Mutating a minibinder against MraZ

The starting design is a 64-residue, three-helix minibinder that lays its first helix against the transcriptional regulator MraZ from Planctomycetota. All structures are modeled, and every verdict on binding is a prediction from them, not a measurement.

Target: MLFTGEYEHTIDAKLRLAMPSEIRSRIDPERQGAAFYLAPGPNGAIWIWPERTFEDMAGAMAQSLLPDEDLLDFEEYLFPNSHRVELDKAGRIRLPERMLKEAAIESSVVILGVKDHLELRDPARWAEQRREKLARQHEIMLRARQALSHASRTDGTARKSDEKDEKQS

Starting design: SMYPFLNWQFHMLVAAYEQAKARGDRDEMERVKGKLERVVKRAEADGSDDVALEAAIYVAYISQ

Backbone model:
């Protein structure tokens, strides 16, 4: 199951959001279930998982050996703020008013397909965040390439040292 | 696999760090950086290699 694309939609007066047909067609109810979990995401996003994806993720946490304090704190934030919702007959989900307020989402929303989940964001904030993310990502990749290039030269120097040691042995 | 959950935590921490940076909150930046460093270790221990690599790259980026 792979979610992609960016879809602009409107939340109606009853706080319902139509799931794009492109998204709904990617979901196999037997594998993913017929419901979704809504949870808080970064930067005022609402993250949406197919039911089984979220439950599998929660199950993996429960089986984790020696979870640290940071992970337990994140769990205690995340799960009480998560909500299970079902598609209605018209292919809509009802969004909790509190989540929309915390995400500062009014009537307009953008739906993002992000591999294994969906994200809901305010359109104006997303436009700004997208520009900032792209700029930061380019800088991160540039610095990572510089670091790898330096490590390769240091590694090559170590190879020369190893060859020297072999000859002296 | 803890990958989806560790990836989720990672992105929450990146957002928290960038928000702290935007408001100049250096104490919060240092606190969140510590959490990011622990995510690298946890992702490595869990075998969540994509998160481990992405988090390590980000930690290196903010440590300069």
């Amino acid at each position: 199951m792979l979610f992609t694309g960016e879809y602009e939609h409107t939340i109606d007066a009853k706080l319902r959001l139509a799931m794009p047909s492109e998204i709904r067609s990617r979901i196999d109810p037997e594998r993913q279930g017929a419901a979704f979990y809504l949870a808080p995401g970064p930067n005022g996003a609402i993250w949406i998982w197919p039911e089984r994806t979220f439950e599998d993720m929660a199950g993996a946490m429960a089986q984790s050996l020696l979870p640290d304090e940071d992970l337990l704190d994140f769990e205690e934030y995340l799960f009480p703020n998560s909500h299970r919702v079902e598609l209605d007959k018209a292919g809509r989900i009802r969004l909790p008013e509190r989540m929309l307020k915390e995400a500062a989402i009014e009537s307009s929303v953008v739906i993002l397909g992000v591999k294994d989940h969906l994200e809901l964001r305010d359109p104006a904030r997303w436009a700004e965040q997208r520009r900032e993310k792209l700029a930061r990502q380019h800088e991160i990749m540039l610095r990572a390439r510089q670091a790898l290039s330096h490590a390769s030269r240091t590694d090559g120097t170590a190879r020369k040292s190893d060859e020297k040691d072999e000859k002296q042995s | 696999s803890m990958y989806p959950f560790l990836n989720w935590q990672f992105h929450m921490l990146v957002a928290a760090y960038e928000q702290a940076k935007a408001r100049g909150d250096r104490d919060e930046m240092e606190r969140v950086k510590g959490k990011l460093e622990r995510v690298v270790k946890r992702a490595e221990a869990d075998g969540s290699d994509d998160v481990a690599l992405e988090a390590a790259i980000y930690v290196a980026y903010i440590s300069q």

On binder helix 1, Phe5, Trp8 and Met12 meet a nonpolar target surface that includes Trp47, Met57, Phe74 and Leu78. Helix 2 reaches target Asp70, and helix 3 rests against the target helix bearing Arg136 and Arg143. Each variant is made from, and compared with, the best design so far, called the template.

What does Glu18Ile do in helix 1?

Result: It is predicted to weaken binding. Glu18 forms a salt bridge with target Arg136, whereas uncharged isoleucine finds no lasting partner. Losing that attraction is the likely cost.

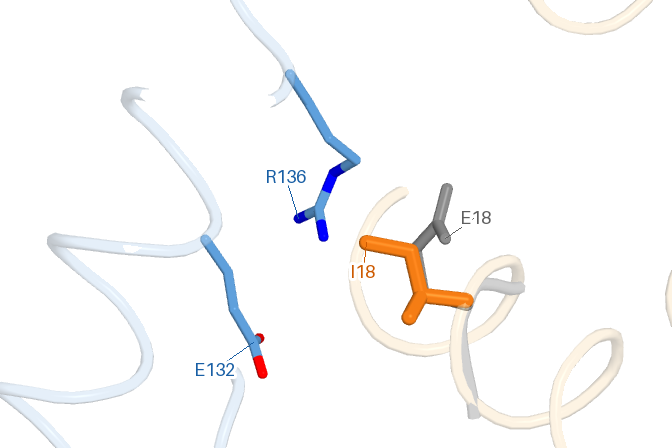
Glu18Ile near target Glu132 and Arg136, with the old side chain gray, the new one orange and target residues blue. Each close-up shows one of several predicted models, with close polar atoms joined by dashes; the text goes by what most predictions agree on, which may be fewer bonds.

How does Tyr58Gln, in helix 3, fare?

Result: This is a much poorer predicted binder. Tyr58 only grazes target Arg136, yet with glutamine the binder shifts, losing its Glu18 salt bridge and Met2's packing against target Met61 and Leu71. The ring may support the binder's shape or orientation.

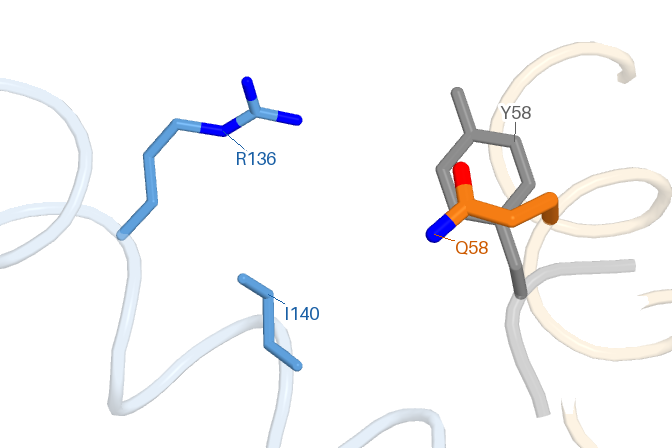
Tyr58Gln beside target Arg136 and Ile140.

What follows from Glu18Arg?

Result: Predicted binding weakens. Arginine still touches target Arg136, but like charges replace the salt bridge. Both substitutions here suggest a preference for negative charge.

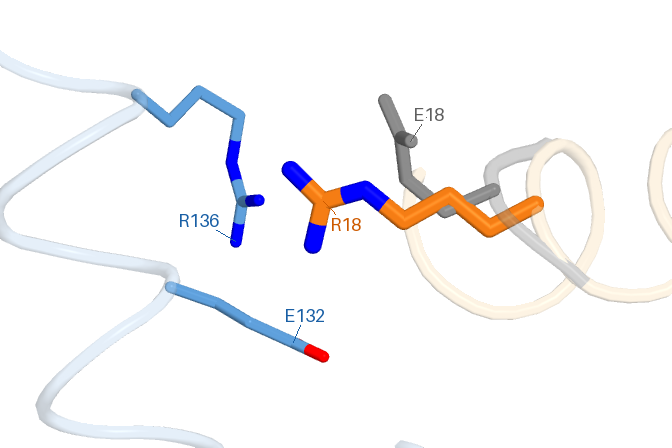
Glu18Arg with target Glu132 and Arg136.

What happens with Trp8Ser + His11Val in helix 1?

Result: The pair is predicted to weaken binding greatly. Trp8 nestles among target Trp47, Trp49, Phe74 and Leu78 and hydrogen bonds to the Pro40 backbone, while binder His11 leans on Trp47. The variant cannot be placed reliably on the target. An emptied pocket is a plausible cause, though neither mutation is tested alone.

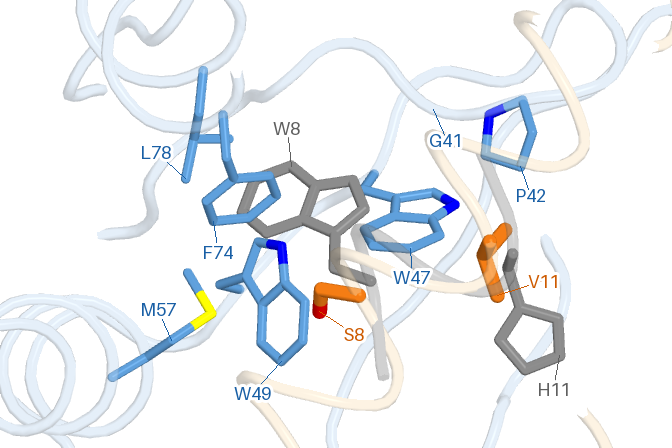
Trp8Ser + His11Val among target Trp47, Trp49, Phe74 and Leu78.

How does His11Glu compare?

Result: It is a better predicted binder and becomes the template. Glutamate lies against target Trp47 just as histidine does. Elsewhere, binder Gln64 gains packing with target Arg143, and binder Phe5 leaves target Phe79. These small changes do not clearly explain the gain.

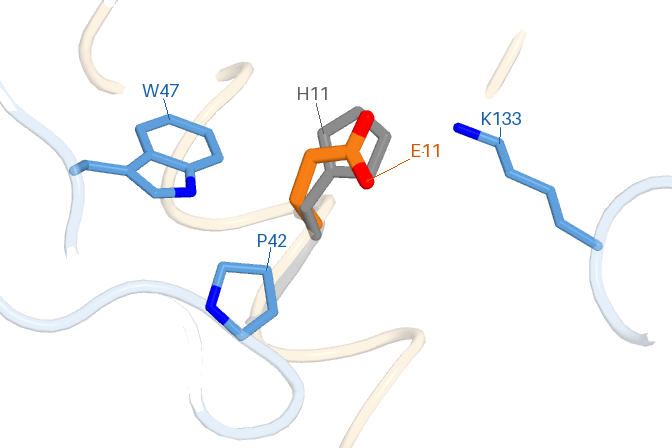
His11Glu near target Pro42, Trp47 and Lys133.

What is the effect of Ile57Phe in helix 3?

Result: Predicted binding is about the same, so the template stays. Isoleucine brushes target Ile140, and the larger ring reaches Ala144 without evident benefit.

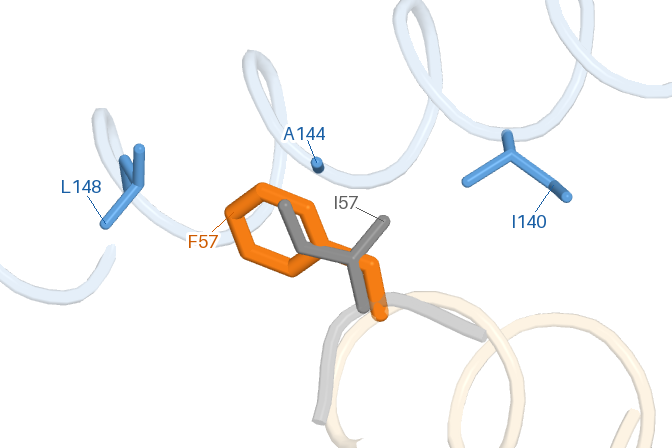
Ile57Phe facing target Ile140, Ala144 and Leu148.

What does Phe5Tyr + Trp8Tyr do in helix 1?

Result: The pair is predicted to strengthen binding, and both mutations are carried forward. Tyr5 retains contact with target Met57, Met61, Leu71 and Phe74. Tyr8 keeps the hydrogen bond to target Pro40 and the packing with Trp47, Trp49, Phe74 and Leu78, but gives up Ala39, Phe54 and Met57. Binder Pro4 now reaches target Thr53, so the helix may seat better. This variant cannot divide the credit.

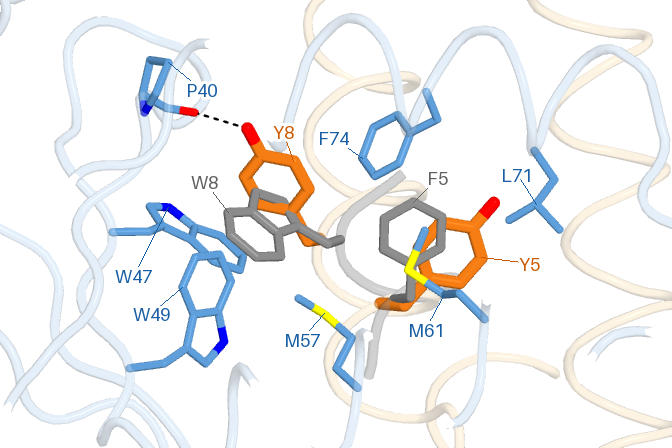
Phe5Tyr + Trp8Tyr with target Pro40, Trp47, Met57 and Phe74.

How does Asn7Trp + Ile62Trp, in helices 1 and 3, fare?

Result: It is a far poorer predicted binder. Asn7 skims target Trp47 and His117, while Ile62 and both new tryptophans lack stable target contacts. The interface offers little explanation, though the bulky rings might disturb the binder itself.

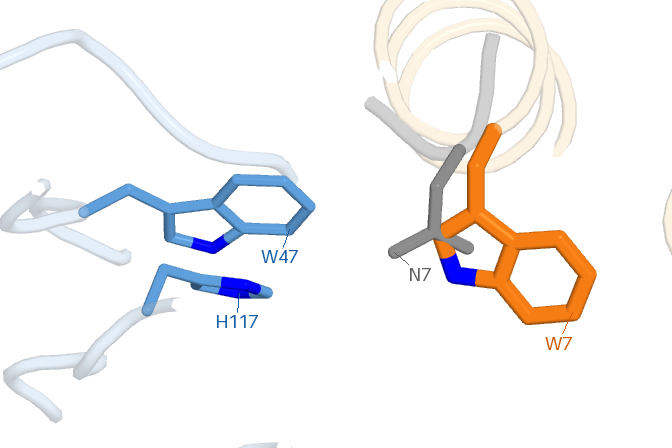
Asn7Trp near target Trp47 and His117.

What comes of Gln9Met in helix 1?

Result: Predicted binding strengthens, and Met9 joins the template. Glutamine rests against target Phe74 alone, whereas methionine also reaches Asp70 and Leu71. A flexible nonpolar chain probably suits this largely hydrophobic patch better than an amide.

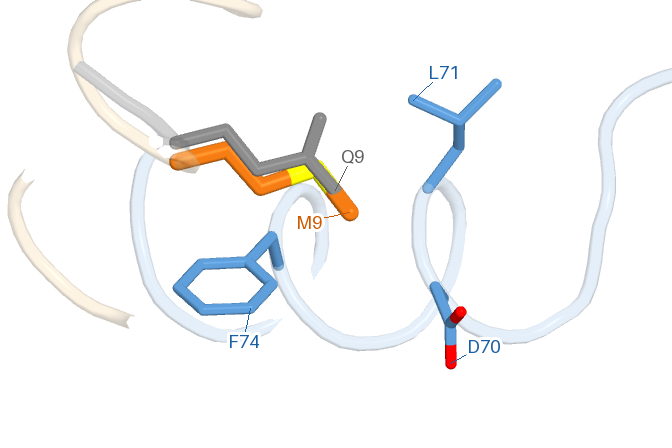
Gln9Met against target Asp70, Leu71 and Phe74.

What about Met12Val, a turn along the same helix?

Result: This mutation is predicted to weaken binding. Methionine spans target Gly41, Pro42, Phe74 and Tyr77. Valine keeps only Pro42 and Phe74, and is apparently too short to fill the space.

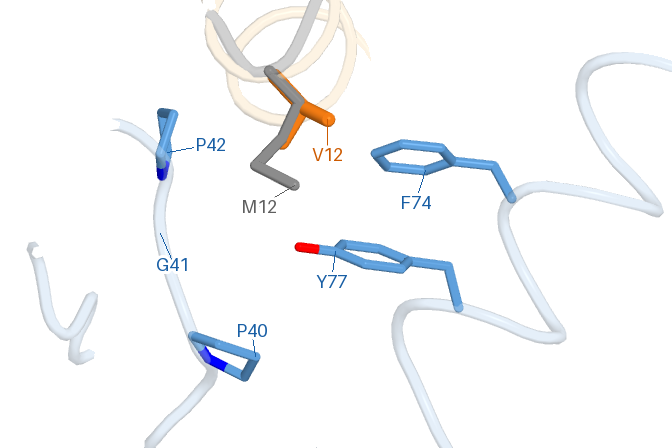
Met12Val among target Gly41, Pro42, Phe74 and Tyr77.

What happens with Ser1Phe + Asp50Trp, at the N-terminus and in helix 3?

Result: Predicted binding weakens sharply. Either residue at position 1 makes only glancing contact around target Ala60. Trp50 lies against target Lys115 but cannot replace aspartate's salt bridge to it. That loss may matter, although the two effects are not separated.

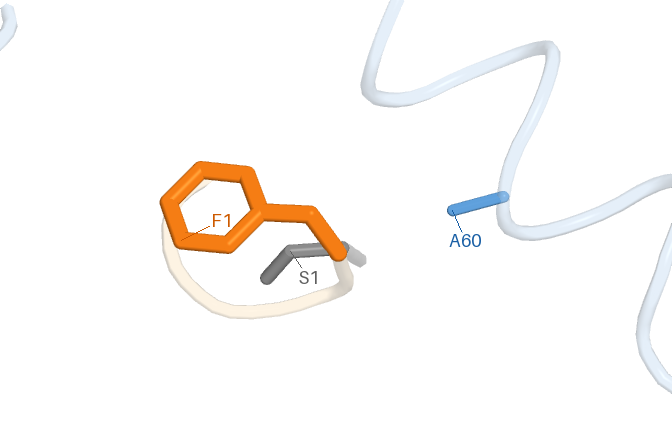
Ser1Phe beside target Ala60.

How does Lys35Arg, in helix 2, compare?

Result: It leaves predicted binding essentially unchanged and is not kept. Lysine touches target Asp70, and arginine adds salt bridges to Asp70 and Asp73. The cost of drawing charges out of water may offset their attraction.

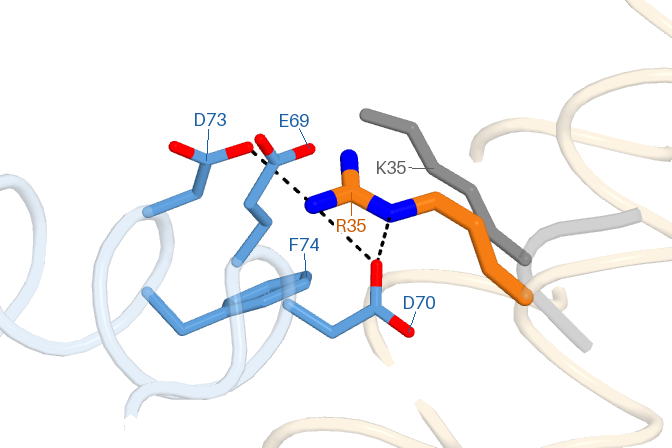
Lys35Arg near target Glu69, Asp70, Asp73 and Phe74.

What does Asp46Glu do in helix 2?

Result: The variant is a comparable predicted binder, and Asp46 stays. Aspartate has no persistent target contact, and the longer glutamate only just reaches target Ser64, probably too lightly to matter.

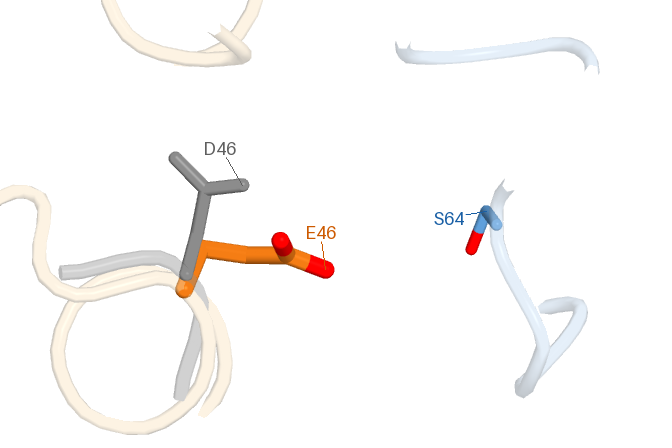
Asp46Glu beside target Ser64.

What follows from Tyr61Asn in helix 3?

Result: It makes a poorer predicted binder. Tyr61 lies along target Arg136, Glu139, Ile140 and Arg143, hydrogen bonding to Glu139 and, through its backbone, to Arg143. Asparagine offers only a hydrogen bond to Arg143, which seems too little to replace the ring's broad contact.

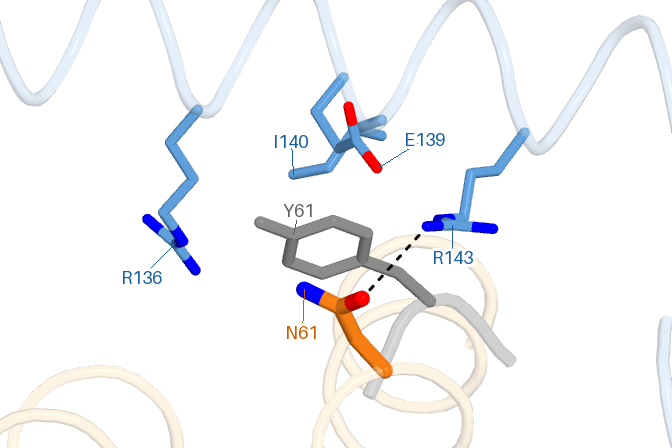
Tyr61Asn with target Arg136, Glu139, Ile140 and Arg143.

What is the effect of Tyr8Trp, which restores the starting residue?

Result: It is predicted to weaken binding greatly. Tryptophan keeps the hydrogen bond to target Pro40 and regains Ala39, Phe54 and Met57. However, binder Met2, Tyr3 and Pro4 lose target Ala60, Asp116 and Thr53, respectively. The larger ring may fill the pocket at the expense of the N-terminal fit. Tyrosine is thus favored here, at least alongside Tyr5 and Met9.

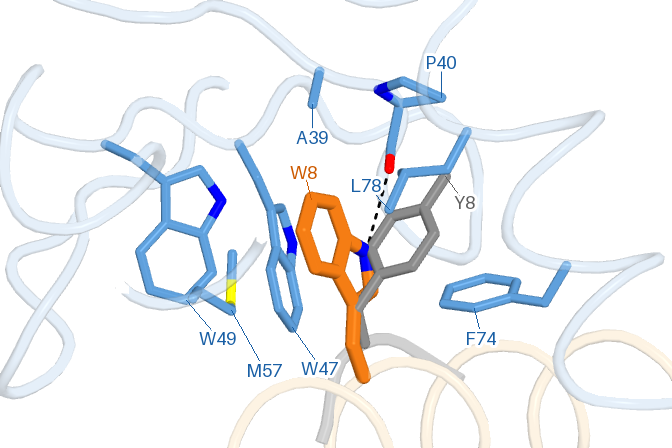
Tyr8Trp among target Ala39, Pro40, Trp47, Trp49 and Phe74.

How does Ile57Leu fare in helix 3?

Result: Predicted binding hardly changes, and the template stands. Isoleucine grazes target Ile140, while leucine adds equally faint contacts with Met141 and Ala144. As with phenylalanine, this edge position seems tolerant of nonpolar swaps.

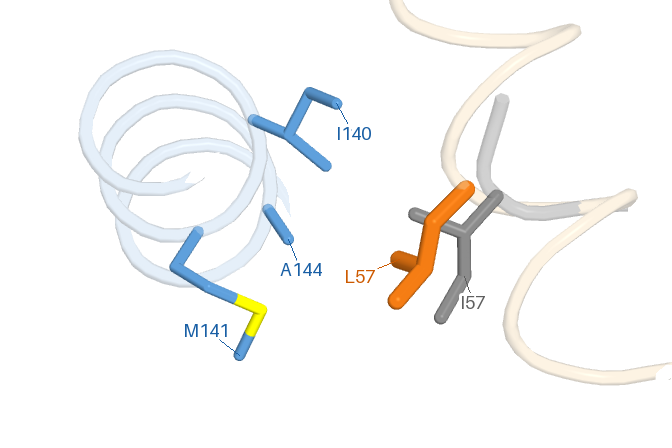
Ile57Leu facing target Ile140, Met141 and Ala144.

The best design overall carries Phe5Tyr + Trp8Tyr + Gln9Met + His11Glu. It is a far better predicted binder than the starting design, with a confidently modeled interface.

Final design: SMYPYLNYMFEMLVAAYEQAKARGDRDEMERVKGKLERVVKRAEADGSDDVALEAAIYVAYISQ

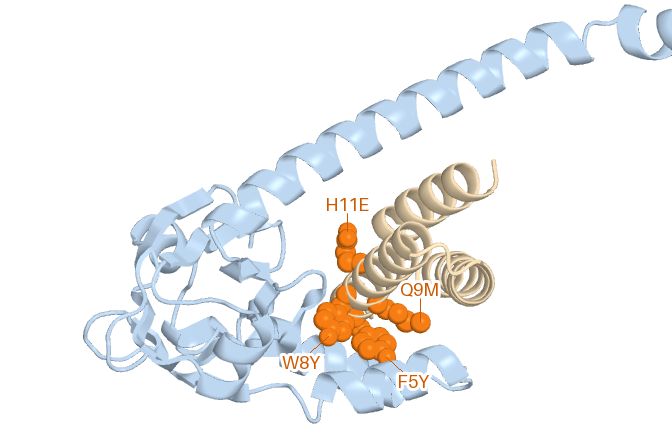
The final complex, with the target pale blue, the binder pale orange and side chains that differ from the start as orange spheres.

Against MraZ, the predictions favor an interface centered on binder helix 1. Tyr8 fits the aromatic pocket and hydrogen bonds to target Pro40, while an aromatic ring at position 5 covers the neighboring hydrophobic surface. Long, flexible methionines at 9 and 12 flank target Phe74, and glutamate is preferred to histidine at 11.

Around that core, they favor a broad, hydrogen-bonding tyrosine at 61 and glutamate at 18, facing target Arg136, although the final model shows that pair touching without a salt bridge. Binder Arg38 and Asp50 complement target Asp70 and Lys115, and Tyr58 appears worth keeping despite its slight contact. The predictions discourage small side chains at 12, 61 and probably 8, a nonpolar or positive residue at 18, tryptophan at 8 in the final setting, and the paired bulky aromatics tried at the margins.